Designing a minibinder against KhpA

The target is the RNA-binding protein KhpA from Bacillota.

Target sequence: MLDLIKYIVNSFAEHTDKIEYIVNETENAVDVTVVLEESDMGKVIGKQGKIAKAMRTLVRCASQKEGKKYNIEIKERDKAE

Starting minibinder: NSSKKKSSFWEFFSRNLYKLLKIMLKVLVDFLIEEGFIKLANRLYEVIFNEPPAKKIKEVVEEIEKEIKSDDEELKELAEAVIELAELLEQ

All structures here are computed rather than measured, so read every effect on binding as a prediction.

1. The edit p.Leu78Met is predicted to leave binding about the same. In the binder's fourth helix, Leu78 rests against target Thr57 and Cys61. Methionine, also nonpolar but longer and more flexible, keeps these contacts and reaches target Leu58. The added reach brings no evident benefit, and the starting design remains the incumbent, the best so far.

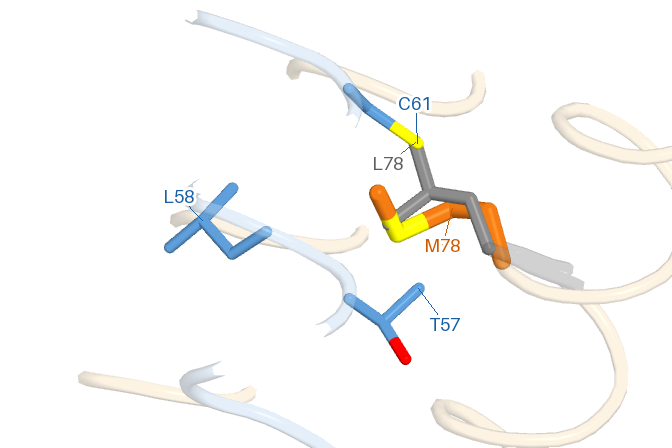
The edit p.Leu78Met beside target Thr57, Leu58 and Cys61, with the old side chain gray, the new one orange and target residues blue. Throughout, dashed lines are the polar contacts of just the one model drawn; some don't hold up in repeat predictions, and the text doesn't count them.

2. With p.Glu84Asp, the prediction is a boost in binding. Glu84, in the fourth helix, lies against target Lys50 and Lys53 and forms a salt bridge with the latter. Aspartate keeps the bridge and the Lys50 contact. Nearby, binder Ala81 gains contact with target Ala54 and binder Leu85 with target Ile51, although binder Ile23 loses target Tyr7. The shorter acid may let the helix settle more snugly. This mutant becomes the incumbent.

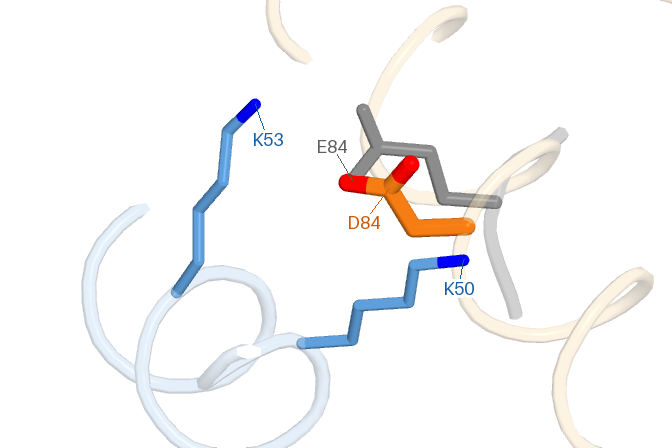
The edit p.Glu84Asp with target Lys50 and Lys53.

3. The edit p.Trp10Arg is predicted to be helpful. Neither side chain at this first-helix position makes lasting contact with the target, so contacts do not explain the gain. A charged residue may simply suit a position outside the interface better than a large aromatic one. Arg10 is carried forward.

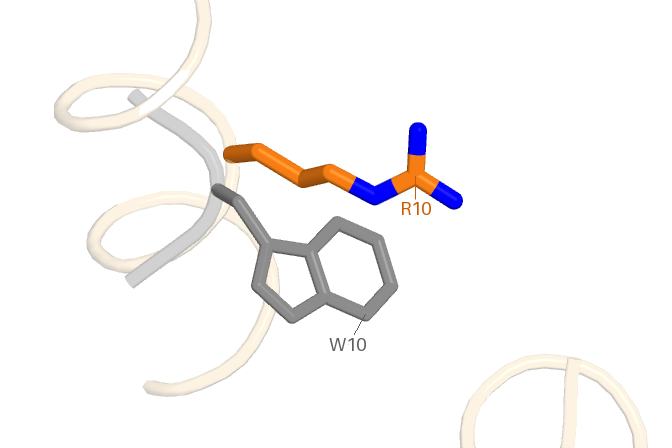
The edit p.Trp10Arg, with no target residue near enough to draw.

4. For p.Leu20Asn, binding is predicted to diminish sharply. Leu20 projects from the first helix onto target Ile8 and Phe12, both hydrophobic. The mutant cannot be placed reliably on the target, so its contacts are unknown. A polar amide probably pays to shed its water here and finds little to hydrogen-bond with. Leucine stays.

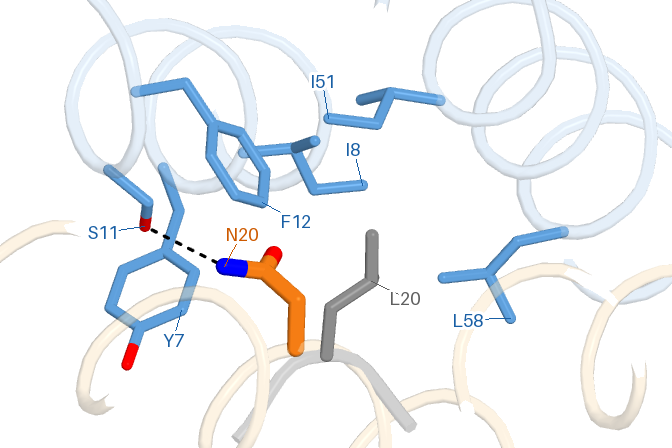
The edit p.Leu20Asn among target Tyr7, Ile8, Ser11, Phe12, Ile51 and Leu58.

5. The pair p.Phe13Met + p.Asn16Ala is predicted to be harmful. In the first helix, Phe13 touches target Phe12, Lys43 and Ile51, and methionine no longer reaches Ile51. Asn16 lies against target Ser11 and Phe12; alanine retains this packing but gives up a hydrogen bond to the Ser11 backbone. Either loss could matter, and neither edit is kept.

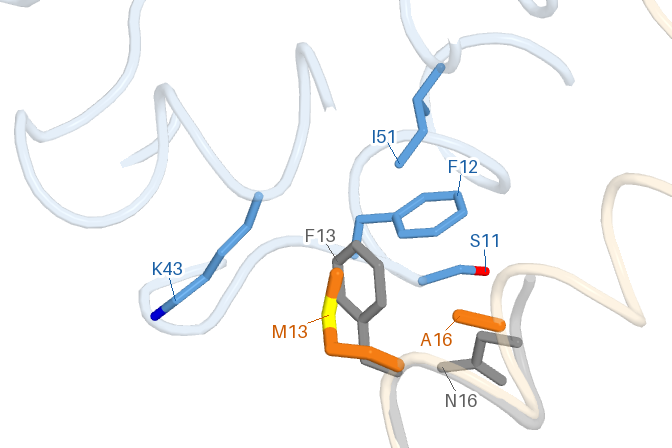
The edits p.Phe13Met + p.Asn16Ala with target Ser11, Phe12, Lys43 and Ile51.

6. Together, p.Met24Leu + p.Glu74Lys + p.Leu88Gln are predicted to diminish binding. At binder position 24, leucine keeps target Leu58 but loses Ala54, a contact binder Ala81 also loses. Binder Lys74 preserves the hydrogen bond to target Gln64 despite its reversed charge. Near the end of the fourth helix, Gln88 stays against target Lys47 and bonds to its backbone, but abandons leucine's contacts with Lys50 and Ile51. Thinner nonpolar packing is a plausible cause, though no one edit can be blamed. The incumbent stands.

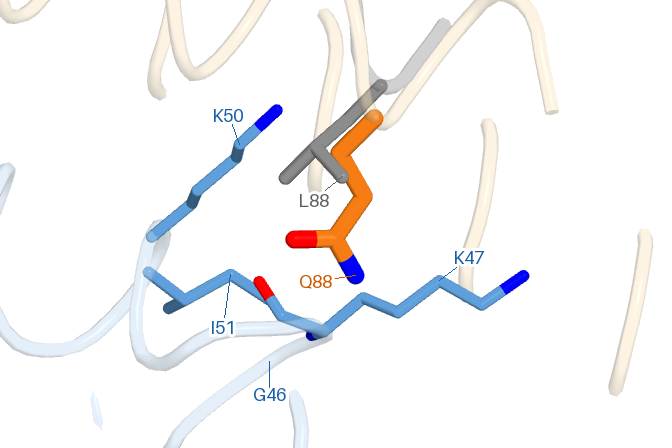
The edit p.Leu88Gln with target Gly46, Lys47, Lys50 and Ile51.

7. The mutant p.Phe13Trp + p.Glu77Gln is predicted to be harmless, though no improvement. Tryptophan still covers target Phe12 and Ile51, and trades packing against Lys43 for a hydrogen bond to its backbone. In the fourth helix, Gln77 replaces a salt bridge to target Arg60 with a hydrogen bond and leaves Thr57. There appears to be room for a larger ring at position 13, but the incumbent is retained.

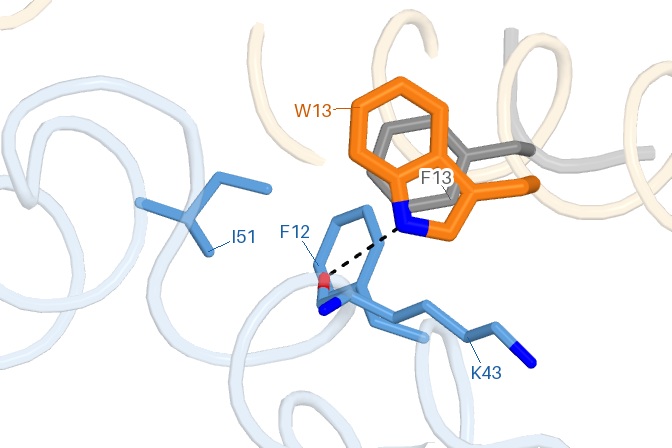
The edit p.Phe13Trp with target Phe12, Lys43 and Ile51.

8. A loss of binding is predicted for p.Leu20Ile + p.Glu77Lys. Isoleucine maintains contact with target Ile8 and Phe12 and adds Tyr7. Binder Lys77 puts a positive charge beside target Arg60, where glutamate formed a salt bridge. Repulsion is the likelier explanation, although isoleucine's branching near the backbone may also suit the helix less well. Both edits are dropped.

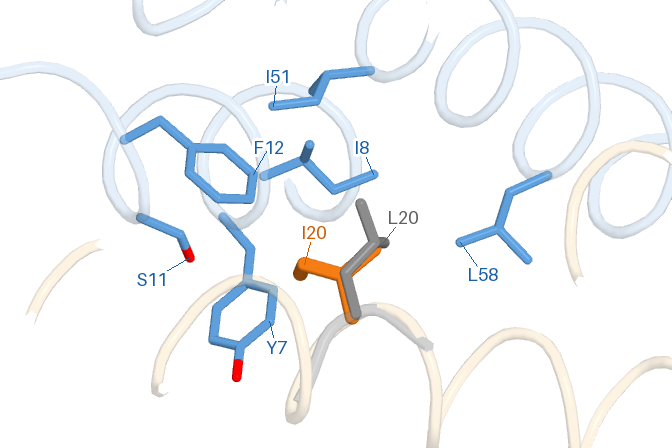
The edit p.Leu20Ile among target Tyr7, Ile8, Ser11, Phe12, Ile51 and Leu58.

9. The combination p.Asn16Asp + p.Leu88Val + p.Gln91Asn is predicted to be very harmful. No dependable complex emerges, so only the old contacts offer clues. Aspartate lacks the amide with which Asn16 can donate a hydrogen bond to the target's Ser11 backbone. Valine has less reach than Leu88 toward target Lys47, Lys50 and Ile51, and asparagine shortens the terminal Gln91 that bonds to Lys47. Their shares cannot be separated, and none is adopted.

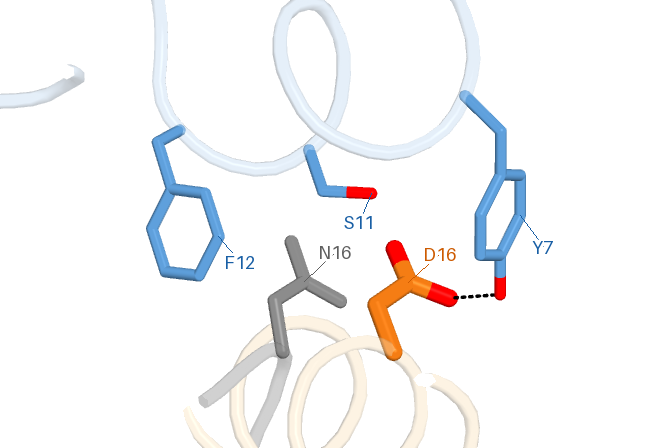
The edit p.Asn16Asp with target Tyr7, Ser11 and Phe12.

10. The edit p.Leu20Lys is predicted to diminish binding greatly. As with asparagine, the mutant's position on the target is uncertain. Lysine has a long hydrocarbon stem, but its charged tip is presumably unwelcome against target Ile8 and Phe12. Both single edits point to a need for a nonpolar side chain, and the incumbent keeps Leu20.

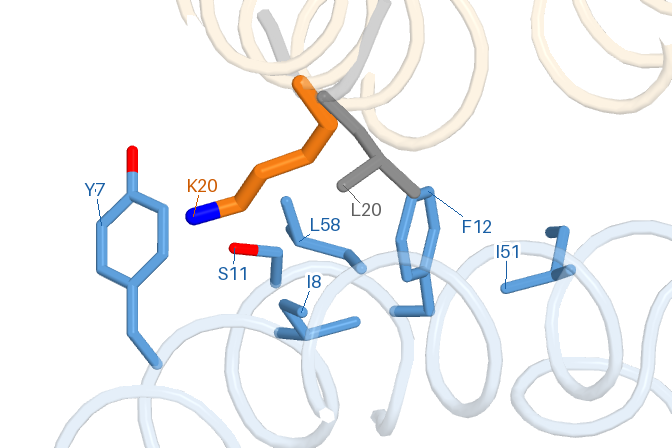
The edit p.Leu20Lys, laid onto the earlier design's pose, among target Tyr7, Ile8, Ser11, Phe12, Ile51 and Leu58.

11. Little change in binding is predicted for p.Phe13Tyr + p.Asn16Ala + p.Leu85Ile. Tyrosine holds target Phe12 and Ile51 but not Lys43, Ala16 again lacks the backbone hydrogen bond, and Ile85 matches leucine against target Ile51 and Ala54. Elsewhere, binder Phe12, Ile23 and Phe31 gain contact with target Phe12, Leu4 and Gln64, respectively, while binder Asp84 loses its bridge to target Lys53. Ala16 is thus tolerable in this company, hinting that methionine contributed to the decline in mutant 5. The incumbent is unchanged.

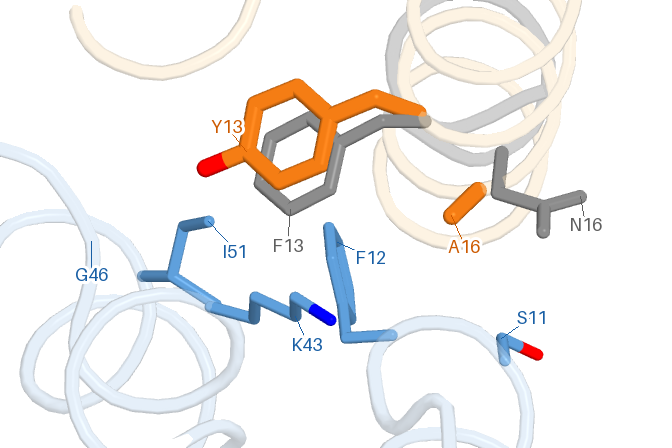
The edits p.Phe13Tyr + p.Asn16Ala with target Ser11, Phe12, Lys43, Gly46 and Ile51.

12. The mutant p.Ala81Tyr + p.Asp84Glu + p.Leu85Gln is predicted to be severely harmful. These fourth-helix edits leave no trustworthy model of the complex. Ala81 sits close against target Ala54 and Thr57, where tyrosine may not fit, and glutamine brings polarity to Leu85's place beside target Ile51 and Ala54. Glu84 merely restores the starting residue, so the other two are the stronger suspects. All are discarded.

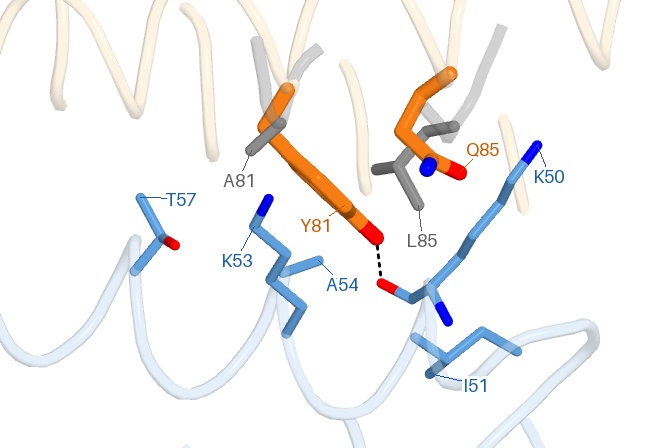
The edits p.Ala81Tyr + p.Leu85Gln with target Lys50, Ile51, Lys53, Ala54 and Thr57.

13. On its own, p.Glu77Gln is predicted to be harmless. Glutamate lies against target Thr57 and pairs with Arg60, whereas glutamine only grazes them. This salt bridge therefore seems dispensable, suggesting that lysine's trouble in mutant 8, if any, comes from repulsion more than from the missing bridge. The incumbent keeps Glu77.

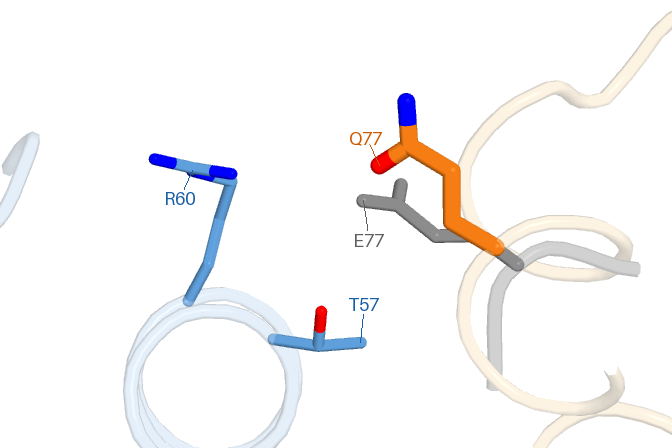
The edit p.Glu77Gln with target Thr57 and Arg60.

14. The edits p.Phe12Arg + p.Glu74Asp are predicted to boost binding. Binder Phe12 only brushes target Ser11, and its replacement has no consistent partner in this model. In the fourth helix, Asp74 preserves the hydrogen bond to target Gln64 while adding a salt bridge to Arg60 and packing against Cys61. Binder Phe31 also gains contact with target Gln64. The shorter acid seems well placed, but arginine may share the credit. Both edits enter the incumbent.

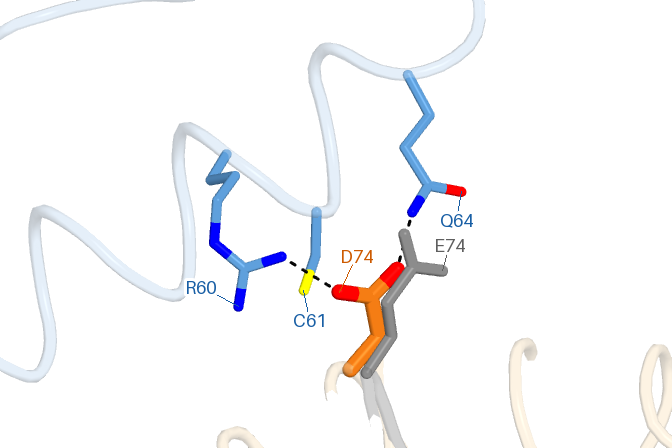
The edit p.Glu74Asp with target Arg60, Cys61 and Gln64.

15. Introducing p.Asn16Gly is predicted to be harmful. Glycine forfeits the hydrogen bond to the target's Ser11 backbone and scarcely meets Ser11 or Phe12. Binder Ile23 and Met24 gain target Leu4 and Ala54, respectively, but binder Phe13 loses target Lys43, and binder Leu85 and Leu88 lose target Ile51. Since alanine can be tolerated here, lost packing and glycine's tendency to loosen helices may matter more than the bond. Asn16 remains.

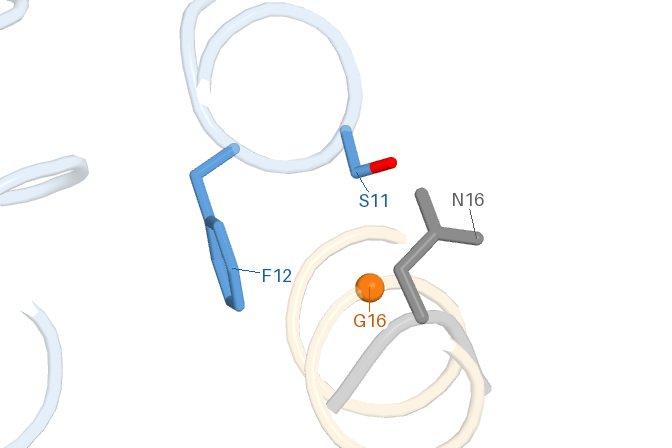
The edit p.Asn16Gly with target Ser11 and Phe12.

16. A helpful effect is predicted for p.Glu35Ala + p.Asp72Ser + p.Glu77Asp. Binder positions 35, in the first helix, and 72, in a loop, have no regular target contact before or after. Asp77 forms a salt bridge to target Arg60 just as glutamate does. The contacts offer no explanation for the gain, which cannot be assigned to one edit. All three are carried forward.

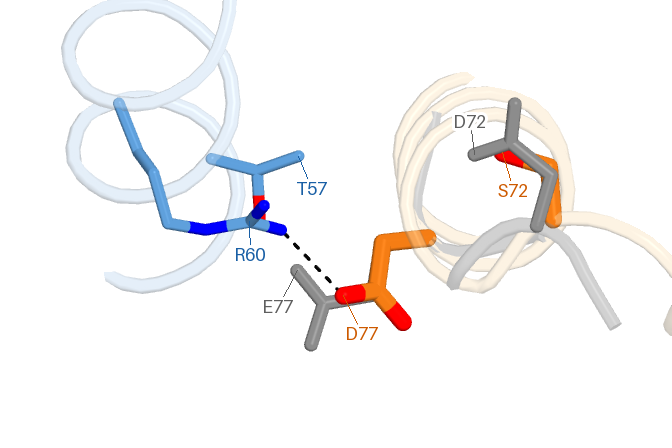
The edits p.Glu77Asp + p.Asp72Ser with target Thr57 and Arg60.

17. For p.Leu20Glu + p.Asp74Tyr + p.Glu87Leu, the predicted harm is large. The mutant finds no reliable placement. Glutamate introduces charge at the binder position facing target Ile8 and Phe12. Tyrosine removes the acid that engages target Arg60, Cys61 and Gln64, and leucine removes the fourth helix's salt bridge to target Lys50. Given mutants 4 and 10, the edit at position 20 could suffice, so little is learned about the others. The incumbent holds.

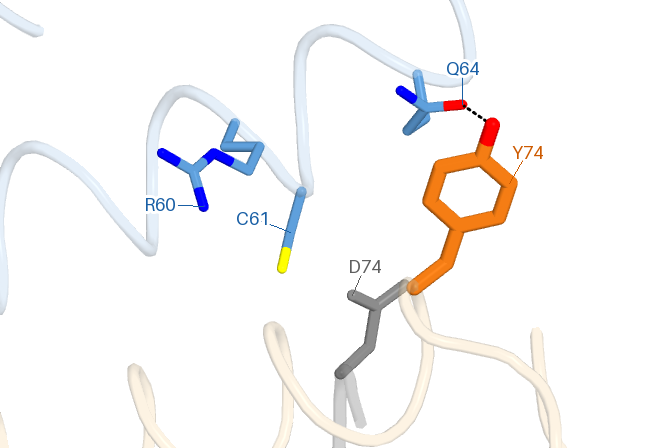
The edit p.Asp74Tyr with target Arg60, Cys61 and Gln64.

18. The edit p.Gln91Tyr is predicted to diminish binding. Gln91, the binder's last residue, lies just beyond the fourth helix and hydrogen-bonds to target Lys47. Tyrosine makes no sustained contact with the target. The flexible amide apparently supplies a useful link that the rigid ring cannot, and glutamine is kept.

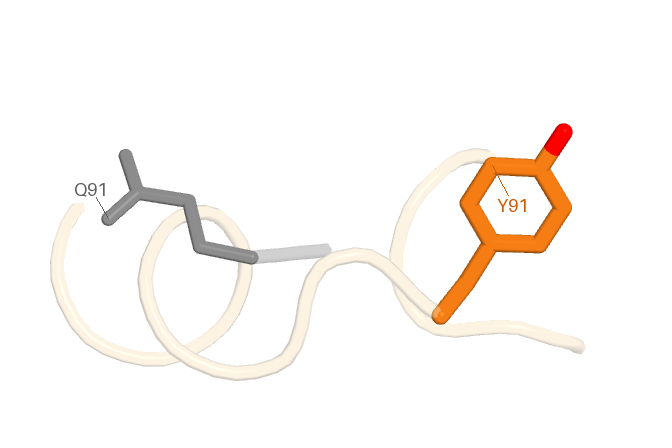
The edit p.Gln91Tyr, with the old binder laid onto the new pose and no target residue near enough to draw.

19. The pair p.Ile23Leu + p.Glu65Ser is predicted to have little effect on binding. In the first helix, Leu23 keeps target Leu58 but loses Tyr7. Position 65, in the third helix, stays out of regular contact. Binder Met24 gains packing against target Thr57, and binder Glu80 a salt bridge to target Lys53. These shifts may offset one another, and the incumbent is not replaced.

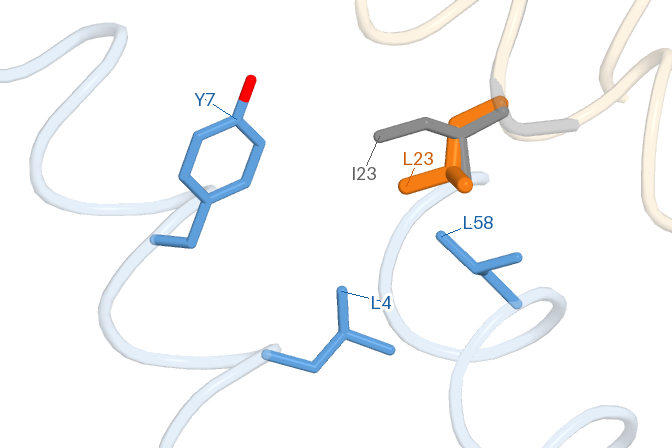
The edit p.Ile23Leu with target Leu4, Tyr7 and Leu58.

The best design overall is mutant 16, which carries p.Trp10Arg + p.Phe12Arg + p.Glu35Ala + p.Asp72Ser + p.Glu74Asp + p.Glu77Asp + p.Glu84Asp. It is predicted to bind far better than the starting design, and its interface is modeled with confidence. In this model, binder Arg12 also hydrogen-bonds to the backbone of target Ala13.

Final sequence: NSSKKKSSFRERFSRNLYKLLKIMLKVLVDFLIEAGFIKLANRLYEVIFNEPPAKKIKEVVEEIEKEIKSDSEDLKDLAEAVIDLAELLEQ

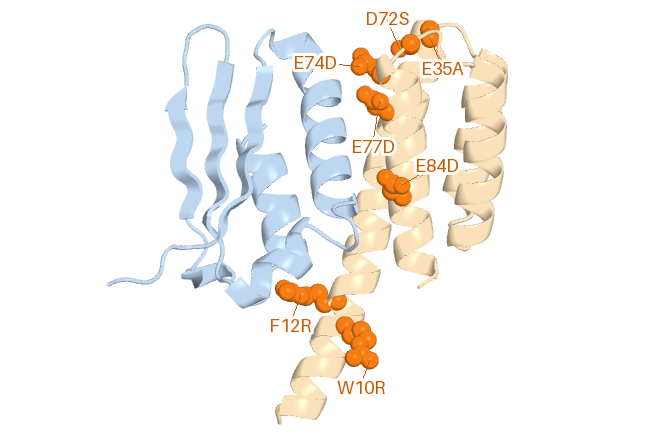
The whole final complex, with the target pale blue, the binder pale orange and side chains that differ from the start shown as orange spheres.

Against KhpA, the predictions favor a nonpolar core presented by the binder's first and fourth helices. The clearest requirement is a hydrophobic residue at binder position 20, with leucine the best tried, facing target Ile8 and Phe12. Position 13 appears to suit an aromatic ring that spans target Phe12 and Ile51. Binder Leu17, Leu85 and Leu88 also cover target Ile51, binder Ile23, Met24 and Val27 cover target Leu58, and binder Phe31 and Leu78 meet target Cys61. Binder Ala81, against target Ala54, is probably best left small.

Around this core, the predictions favor acids facing the target's basic residues: Asp74 and Asp77 by target Arg60, and Asp84 and Glu87 by target Lys50. Aspartate replaces glutamate in three improved mutants, although only at position 84 is its benefit isolated, and position 77 also accepts a neutral amide. Binder Asn16 and Gln91 supply hydrogen bonds to target Ser11 and Lys47, and arginine is preferred to tryptophan at position 10, away from the interface. The predictions argue against polar or charged residues at position 20, glycine at 16 and tyrosine at 91. Less certainly, since these edits come only in combinations, they discourage positive charge at 77, bulk at 81 and polar residues at 85 or 88.